Side-chain replacements in a minibinder against a bacterial phosphoglycolate phosphatase

A histidine wedged between two prolines marked one side of the site on this phosphoglycolate phosphatase, which ran across two short helices to a loop flanked by aspartates. The binder was a 68-residue helical miniprotein. All structures and binding outcomes here were computational predictions, and none was measured.

Target: MIKAIFWDNDGVLVDTEGIFFRANQEILAGLGISLRWEQFEEISLGRGESVIRLAANPGTDTFEKLRRDRDAVYADLLTRKPLVIDGVREALDALKGKYVMGIVTSSGHKHFEIIHRQSGLLPYFQFVLTMKDCPQTKPHPGPYLKAIELSDFPSDECLVIEDSPRGLAAATSAGLKCIVIPSNFTRGRDFAGACNVLDSIKDIPSVLKEF

Starting binder: MDEIEKKFEELQEAVKEEQKEIEKEISKIIKTDNPEIKKKAKELRREVREEFAQILYAIFVLREAYRQ

Structure prediction before any mutation:
């Protein structure tokens, strides 16, 4: 029986992936580089690398400055519209008080704060793990191993909600069941190893009754 | 799915099932009234999760290499 649920943030709770693409696109455009969606999909979503590499070699001062500038553009863009994905509040309301819930995100702490400043979602969660809390990143299992420890439940009583193959790999390598809800950016990817693949977060409460 | 992909799935599930059974036995020890034993049993459970995660991650890395 499930006792704890670990939620990915980007593409599951909040619609940020298109905004991150736009932030990279703006920085690269200022350098005369026209970032196509297919490049972002291959480099960032597929390989987990920064598209800033199209402008500068990773590890150089130039790369790090461009990355910081991109992060500032991203921070600004995040403030300009509502981010919470349709159906999230309904799903979390239905689960409230029934599970220990945490957020496990690859987002940096500052961007996470901006995202959730006005989301109203944080009271649903007992803990948050951001990038700075974890030495390794997805698809490494480390973030979810830390989440299991914070929950204080056996692994088979914990469940992960993810939208991506990299997040699914992190969950399964941590020994966890994982439900995938593909985002517009991950639809059509391979989700082998997921215990369910759902079209909508609204289906989570009913699916959990079967666990 | 080809024959080797099926073997990766079977291996992953076998490892997860063994981890589940070991964690169940440790959880019985965690229910003890002895606080020192409970603490040590939780440390063991953490160690078990970490060791199995290394195996599961190694299977993932190998499967990714096979797909290339």
């Amino acid at each position: 029986m499930i006792k704890a649920i670990f939620w990915d943030n980007d593409g599951v709770l909040v619609d940020t992936e298109g905004i991150f693409f736009r932030a990279n696109q703006e920085i690269l455009a200022g350098l005369g580089i026209s970032l196509r969606w297919e490049q972002f999909e291959e480099i960032s979503l597929g390989r987990g690398e920064s598209v800033i590499r199209l402008a500068a070699n990773p590890g150089t001062d130039t790369f790090e400055k461009l990355r910081r500038d991109r992060d500032a553009v991203y921070a600004d863009l995040l403030t300009r519209k509502p981010l919470v994905i349709d159906g999230v509040r309904e799903a979390l309301d239905a689960l409230k008080g029934k599970y220990v819930m945490g957020i496990v995100t690859s987002s940096g702490h500052k961007h996470f704060e901006i995202i959730h400043r006005q989301s109203g979602l944080l009271p649903y969660f007992q803990f948050v793990l951001t990038m700075k809390d974890c030495p390794q990143t997805k698809p490494h299992p480390g973030p979810y191993l830390k989440a299991i420890e914070l929950s204080d439940f056996p692994s088979d009583e914990c469940l992960v909600i993810e939208d991506s193959p990299r997040g699914l790999a992190a969950a399964t390598s941590a020994g966890l069941k994982c439900i995938v809800i593909p985002s517009n950016f991950t639809r059509g990817r391979d989700f082998a190893g997921a215990c369910n693949v759902l079209d909508s977060i609204k289906d989570i409460p009913s699916v959990l009754k079967e666990f | 799915m080809d024959e080797i992909e099926k073997k990766f799935e079977e291996l992953q599930e076998a490892v997860k099932e063994e981890q589940k059974e070991i964690e169940k036995e440790i959880s019985k020890i965690i229910k003890t009234d002895n606080p020192e034993i409970k603490k040590k049993a939780k440390e063991l459970r953490r160690e078990v999760r970490e060791e199995f995660a290394q195996i599961l991650y190694a299977i993932f890395v190998l499967r990714e290499a096979y797909r290339q």

Replacements always refer to the binder, and the residues they touched belong to the target.

Step 1. R49->Y/F60->Y changed two residues on the binder's second helix, where R49 had rested on I148 and F60 on P139 and A169. The pair ranked higher and was carried forward. Y60 kept the same partners, while Y49 covered I148, P154 and S155 and hydrogen-bonded to the S155 backbone. Tyrosine's broad ring and polar tip probably suited that patch, though neither replacement was tested alone.

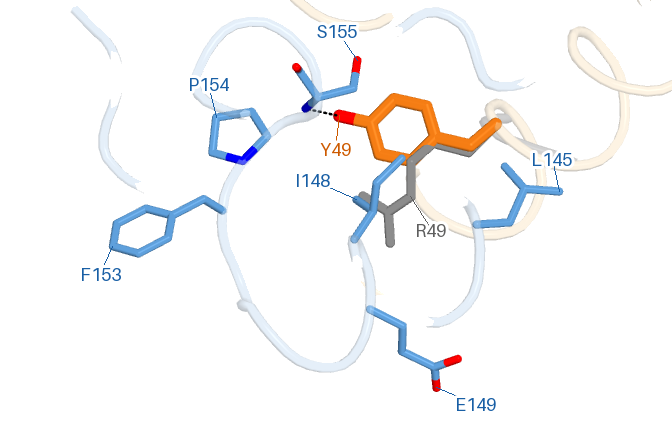
R49->Y near target I148, P154 and S155, with the old side chain gray, the new one orange and target residues blue. Throughout, dashed lines are the polar contacts of just the one model drawn; the text counts only contacts that most of the models share.

Step 2. In Q54->E/L56->A, the glutamine had no lasting target contact and the leucine lay against S173. The ranking was essentially unchanged, and neither replacement was kept. E54 found no partner and A56 still reached S173, suggesting that leucine's extra bulk added little.

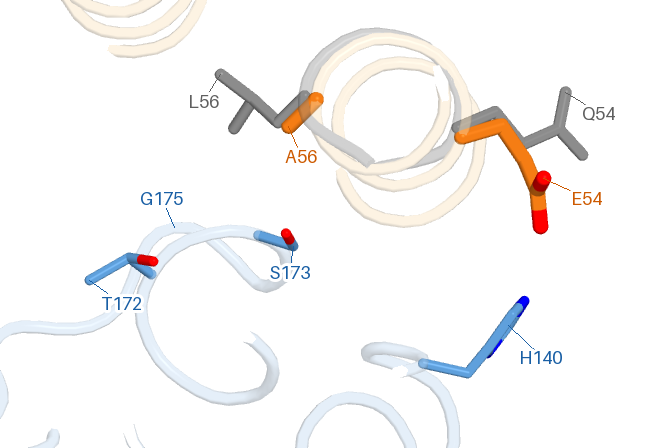
Q54->E/L56->A with target H140, T172 and S173.

Step 3. E23->Y/Y60->V replaced a first-helix glutamate hydrogen-bonded to S155 and the ring on P139 and A169. Predicted affinity decreased sharply, and no reliable binding arrangement emerged. Losing the glutamate's hydrogen bonds was a likely cause, and valine's shorter reach may have added to it.

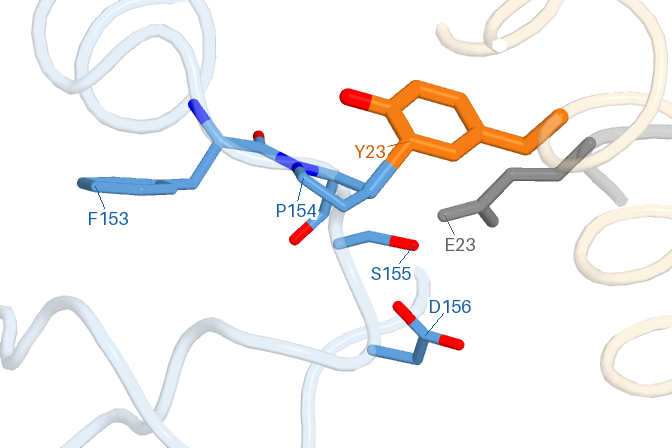
E23->Y beside target P154, S155 and D156.

Step 4. R45->D/L56->T involved an arginine that grazed D152, F153 and P154, plus the leucine on S173. This variant ranked far lower and could not be placed with confidence. An aspartate near the target's D152 may have been repelled, although threonine, a poorer helix former than leucine, could have contributed.

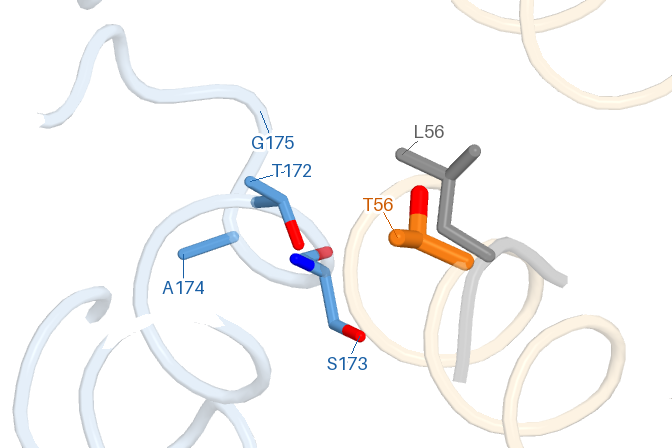
L56->T overlaid on the earlier design's pose, near target T172 and S173.

Step 5. K16->Y/R45->Q/Y49->Q/L56->F altered light contacts with T172 (K16) and D152 to P154 (R45), along with the packing of Y49 on I148, P154 and S155 and of L56 on S173. It underperformed badly in silico, leaving the complex uncertain. Losing the Y49 ring was one plausible cause among several.

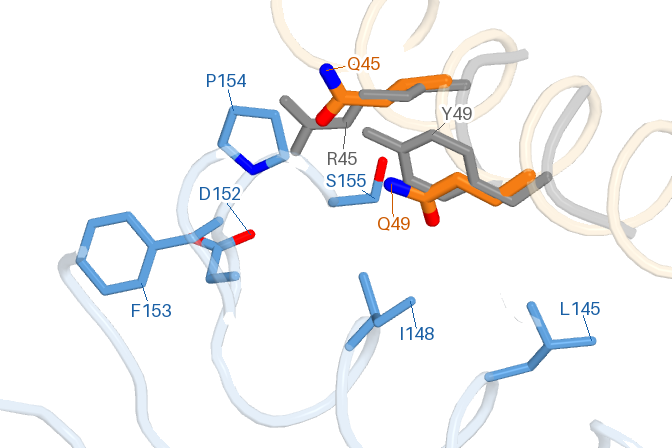
R45->Q/Y49->Q with target I148, D152, P154 and S155.

Step 6. Q12->F/K16->L/K20->R/S27->N lay along the first helix, where K16 brushed T172 and the other three had no steady partner. The modelled interaction got stronger, and this became the best design so far. F12 settled on T172, L16 on G175 and N27 on P154, while R20 hydrogen-bonded to the G175 backbone. Glycine leaves its backbone accessible to both a nonpolar neighbour and a hydrogen-bond donor. The gain probably reflected fuller use of this helix, with no single replacement isolated.

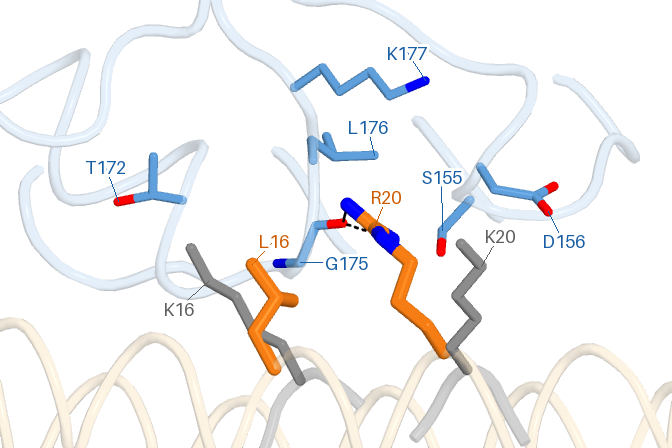
K16->L/K20->R around target T172, G175 and L176.

Step 7. R20->M/R45->F/A53->I/Y60->W replaced the donor to G175, the arginine now on P154, the alanine against P141 and L145, and the tyrosine on P139 and A169. The ranking fell a long way, with no dependable pose. Methionine could not supply arginine's hydrogen bond, and isoleucine may have crowded the space at 53.

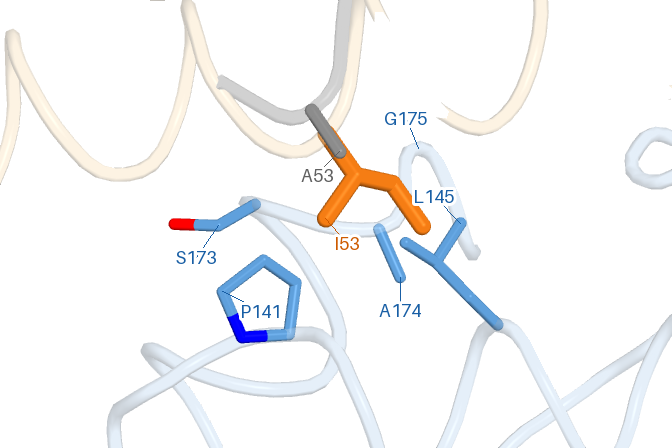
A53->I overlaid on the earlier design's pose, facing target P141 and L145.

Step 8. Before I4->M/Q19->M/E50->D/L56->A, I4 had no regular contact, Q19 skimmed S155, A174 and G175, E50 skimmed L145, and L56 met S173. Predicted affinity stayed about level, so the step 6 design remained the base. The binder shifted, with A56 only grazing P141 and S173. F12 left T172 and R45 traded P154 for a salt bridge to D152, so gains and losses may have cancelled.

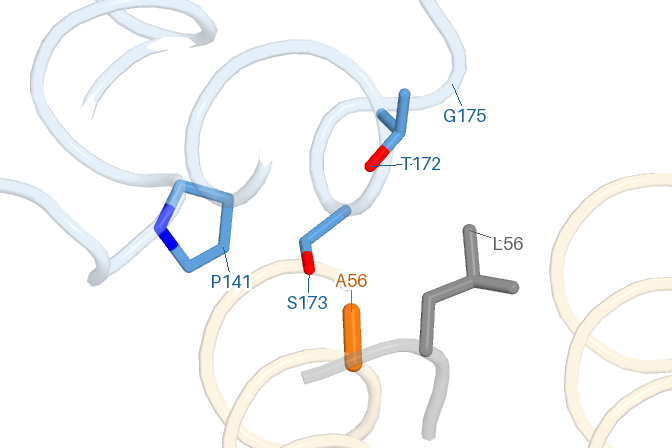
L56->A near target P141, T172 and S173.

Step 9. E23->Q/K42->M/R45->H/Y57->N acted on E23's hydrogen bonds to S155 and D156, K42's salt bridge to D152, R45's contact with P154 and Y57's cover over P139, H140 and P141. The design ranked much lower, and its placement was unresolved. With so many contacts at stake, no one replacement could be blamed.

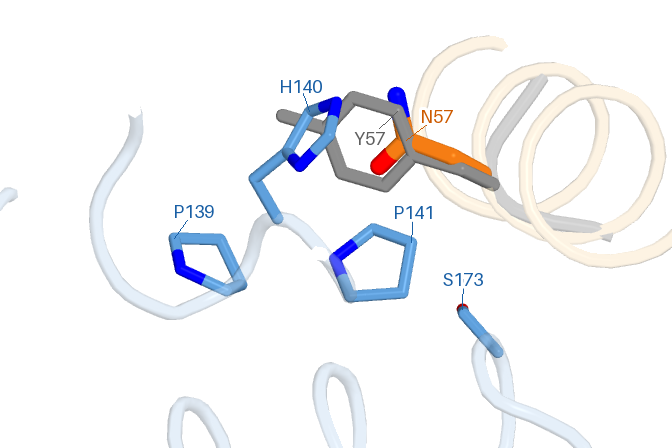
Y57->N overlaid on the earlier design's pose, by target P139, H140 and P141.

Step 10. F12->M/Y49->W/Y57->F/Y60->V exchanged four rings, which sat respectively on T172, the I148/P154/S155 patch, P139 to P141, and P139 with A169. The modelled interaction got weaker. M12 and F57 held their contacts, but W49 lost P154 and the S155 hydrogen bond, V60 hardly reached the target, and R20 let go of G175. These losses apparently outweighed a new salt bridge from binder R46 to target E149.

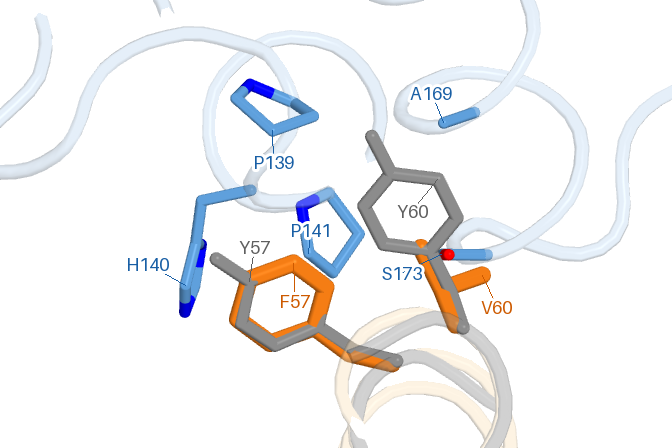
Y57->F/Y60->V with target P139, H140, P141 and A169.

Step 11. F12->H/Y49->P/E50->Y/Y57->E revisited the rings on T172, the I148 patch and P139 to P141, plus the glutamate skimming L145. It underperformed by a wide margin in silico. Although Y50 packed on L145 and hydrogen-bonded to E149, P49 retained only I148, E57 lost P139, and the K42 salt bridge disappeared. Proline probably also strained the helix.

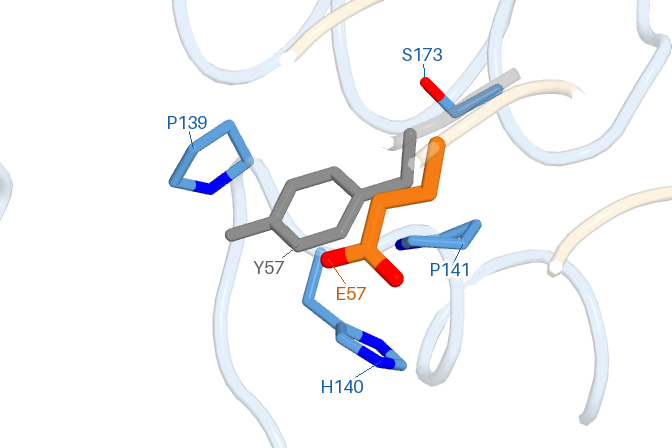
Y57->E beside target P139, H140 and P141.

Step 12. Q19->Y/R20->S/E23->N/A53->S covered a glancing contact near S155, the hydrogen bonds to G175, S155 and D156, and the alanine on P141 and L145. Predicted affinity decreased steeply, and no convincing complex formed in the model. Serine at 20 and asparagine at 23 may have been too short to reach the target backbone.

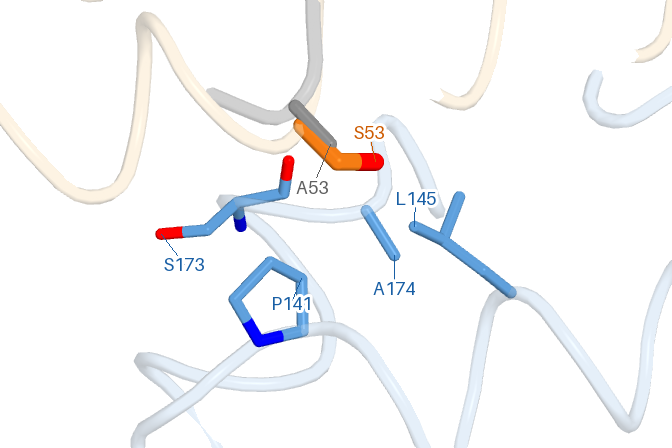
A53->S overlaid on the earlier design's pose, near target P141 and L145.

Step 13. Y49->N/Y57->L replaced the tyrosines on I148, P154 and S155 and on P139 to P141. The result ranked lower. N49 made only faint contacts and no hydrogen bond to S155, while L57 kept H140 and P141 but missed P139. Both positions seemed to need a ring's reach, though their effects were not separated.

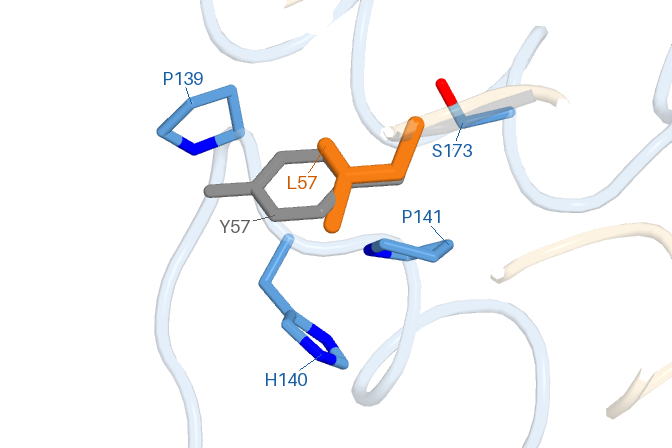
Y57->L against target P139, H140 and P141.

Step 14. With R46->F/Y60->E, the outgoing arginine had lain along E149 and the tyrosine on P139 and A169. The modelled interaction weakened. F46 touched L145 as well as E149, whereas E60 kept only A169. Likely costs were uncovering the proline and removing a positive charge beside the target's glutamate.

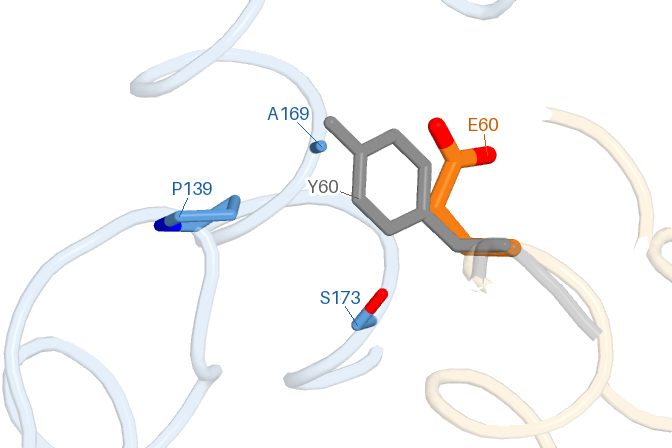
Y60->E with target P139, A169 and S173.

Step 15. E23->W/R45->L/A53->W/L56->Y changed the residues on S155 and D156, on P154, on P141 and L145, and on S173. It ranked far below the best design so far, without a trustworthy pose. Tryptophan could not mimic the carboxylate at 23 and was probably too large at 53.

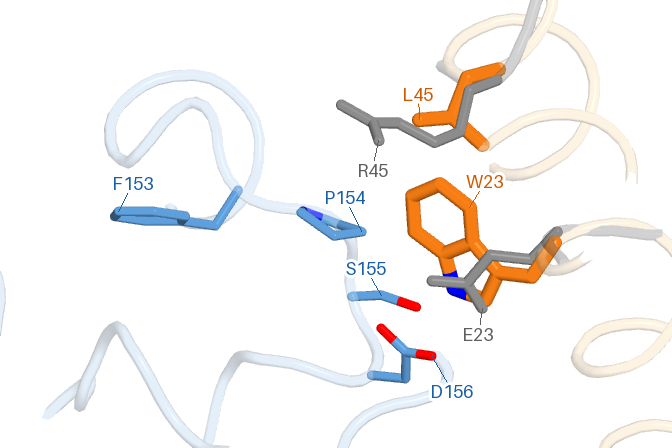
E23->W/R45->L overlaid on the earlier design's pose, near target P154, S155 and D156.

Step 16. E23->K/R45->L/Y57->V/Y60->W again addressed the S155, D156 and P154 contacts, together with both tyrosines around P139. Predicted affinity dropped heavily, and the docking was uncertain. Lysine might have been expected to suit the target's D156, but it cannot accept hydrogen bonds from the backbone as glutamate can. The accompanying replacements left that explanation tentative.

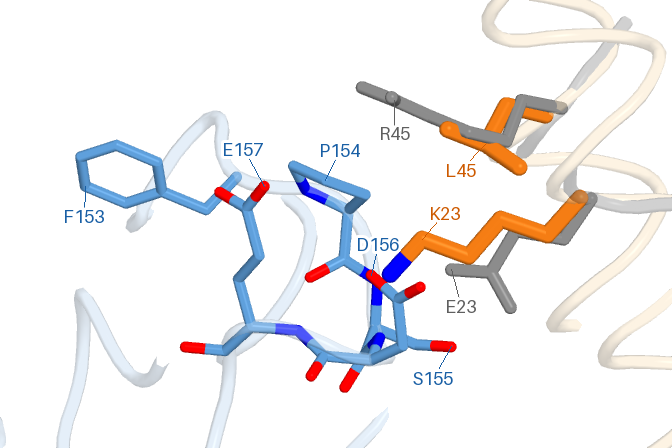
E23->K/R45->L overlaid on the earlier design's pose, beside target P154, S155 and D156.

Step 17. In I4->M/K7->L/Q19->F/A53->G, the first two positions had no steady contacts, Q19 brushed S155, A174 and G175, and A53 met P141 and L145. This variant underperformed in silico. F19 stayed peripheral, and G53 lost L145 and only grazed P141 and S173. Binder Q54 gained a hydrogen bond to H140, but L16 left G175, Y49 left P154, and R67 lost its salt bridge to D190. Removing the methyl group at 53 may have loosened both packing and helix.

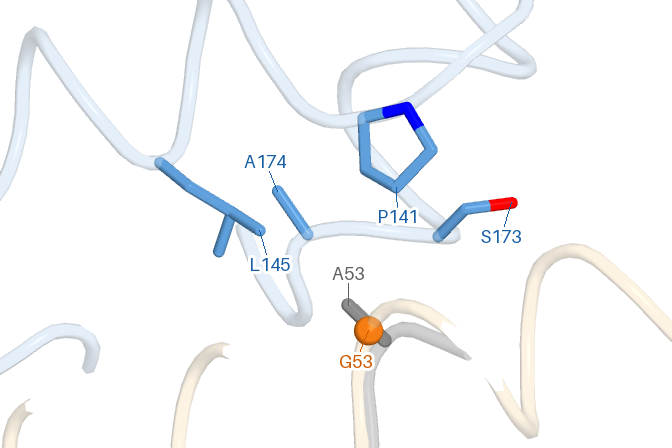
A53->G near target P141, L145 and S173.

The best design overall was that of step 6, combining R49->Y/F60->Y with Q12->F/K16->L/K20->R/S27->N. It ranked far higher than the start, with a confidently predicted interface.

Final binder: MDEIEKKFEELFEAVLEEQREIEKEINKIIKTDNPEIKKKAKELRREVYEEFAQILYAIYVLREAYRQ

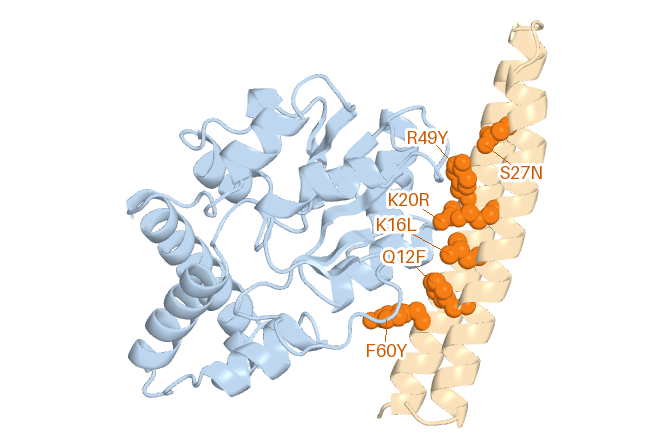
The whole final complex, with the target pale blue, the binder pale orange and side chains that differ from the start as orange spheres.

For this target, the predictions favored aromatic rings over the prolines: binder Y49 on I148, P154 and S155, Y57 across P139 to P141, and Y60 on P139 and A169. Between them, alanine suited position 53, while 56 tolerated leucine or alanine. On the first helix they favored, as a group, nonpolar F12 and L16 on T172 and G175, the donor R20 at the G175 backbone, and N27 on P154. Binder K42 and R67 supplied positive charges for D152 and D190.

The predictions also favored keeping binder E23, hydrogen-bonded to the target's S155 and D156 despite the nearby like charge, and R45 beside P154. Every variant that replaced either lost its defined pose, though always alongside other replacements. They argued, with the same caveat, against shrinking the three tyrosines, putting acids at 45, 57 or 60, adding bulk at 53, or placing proline or glycine in the second helix.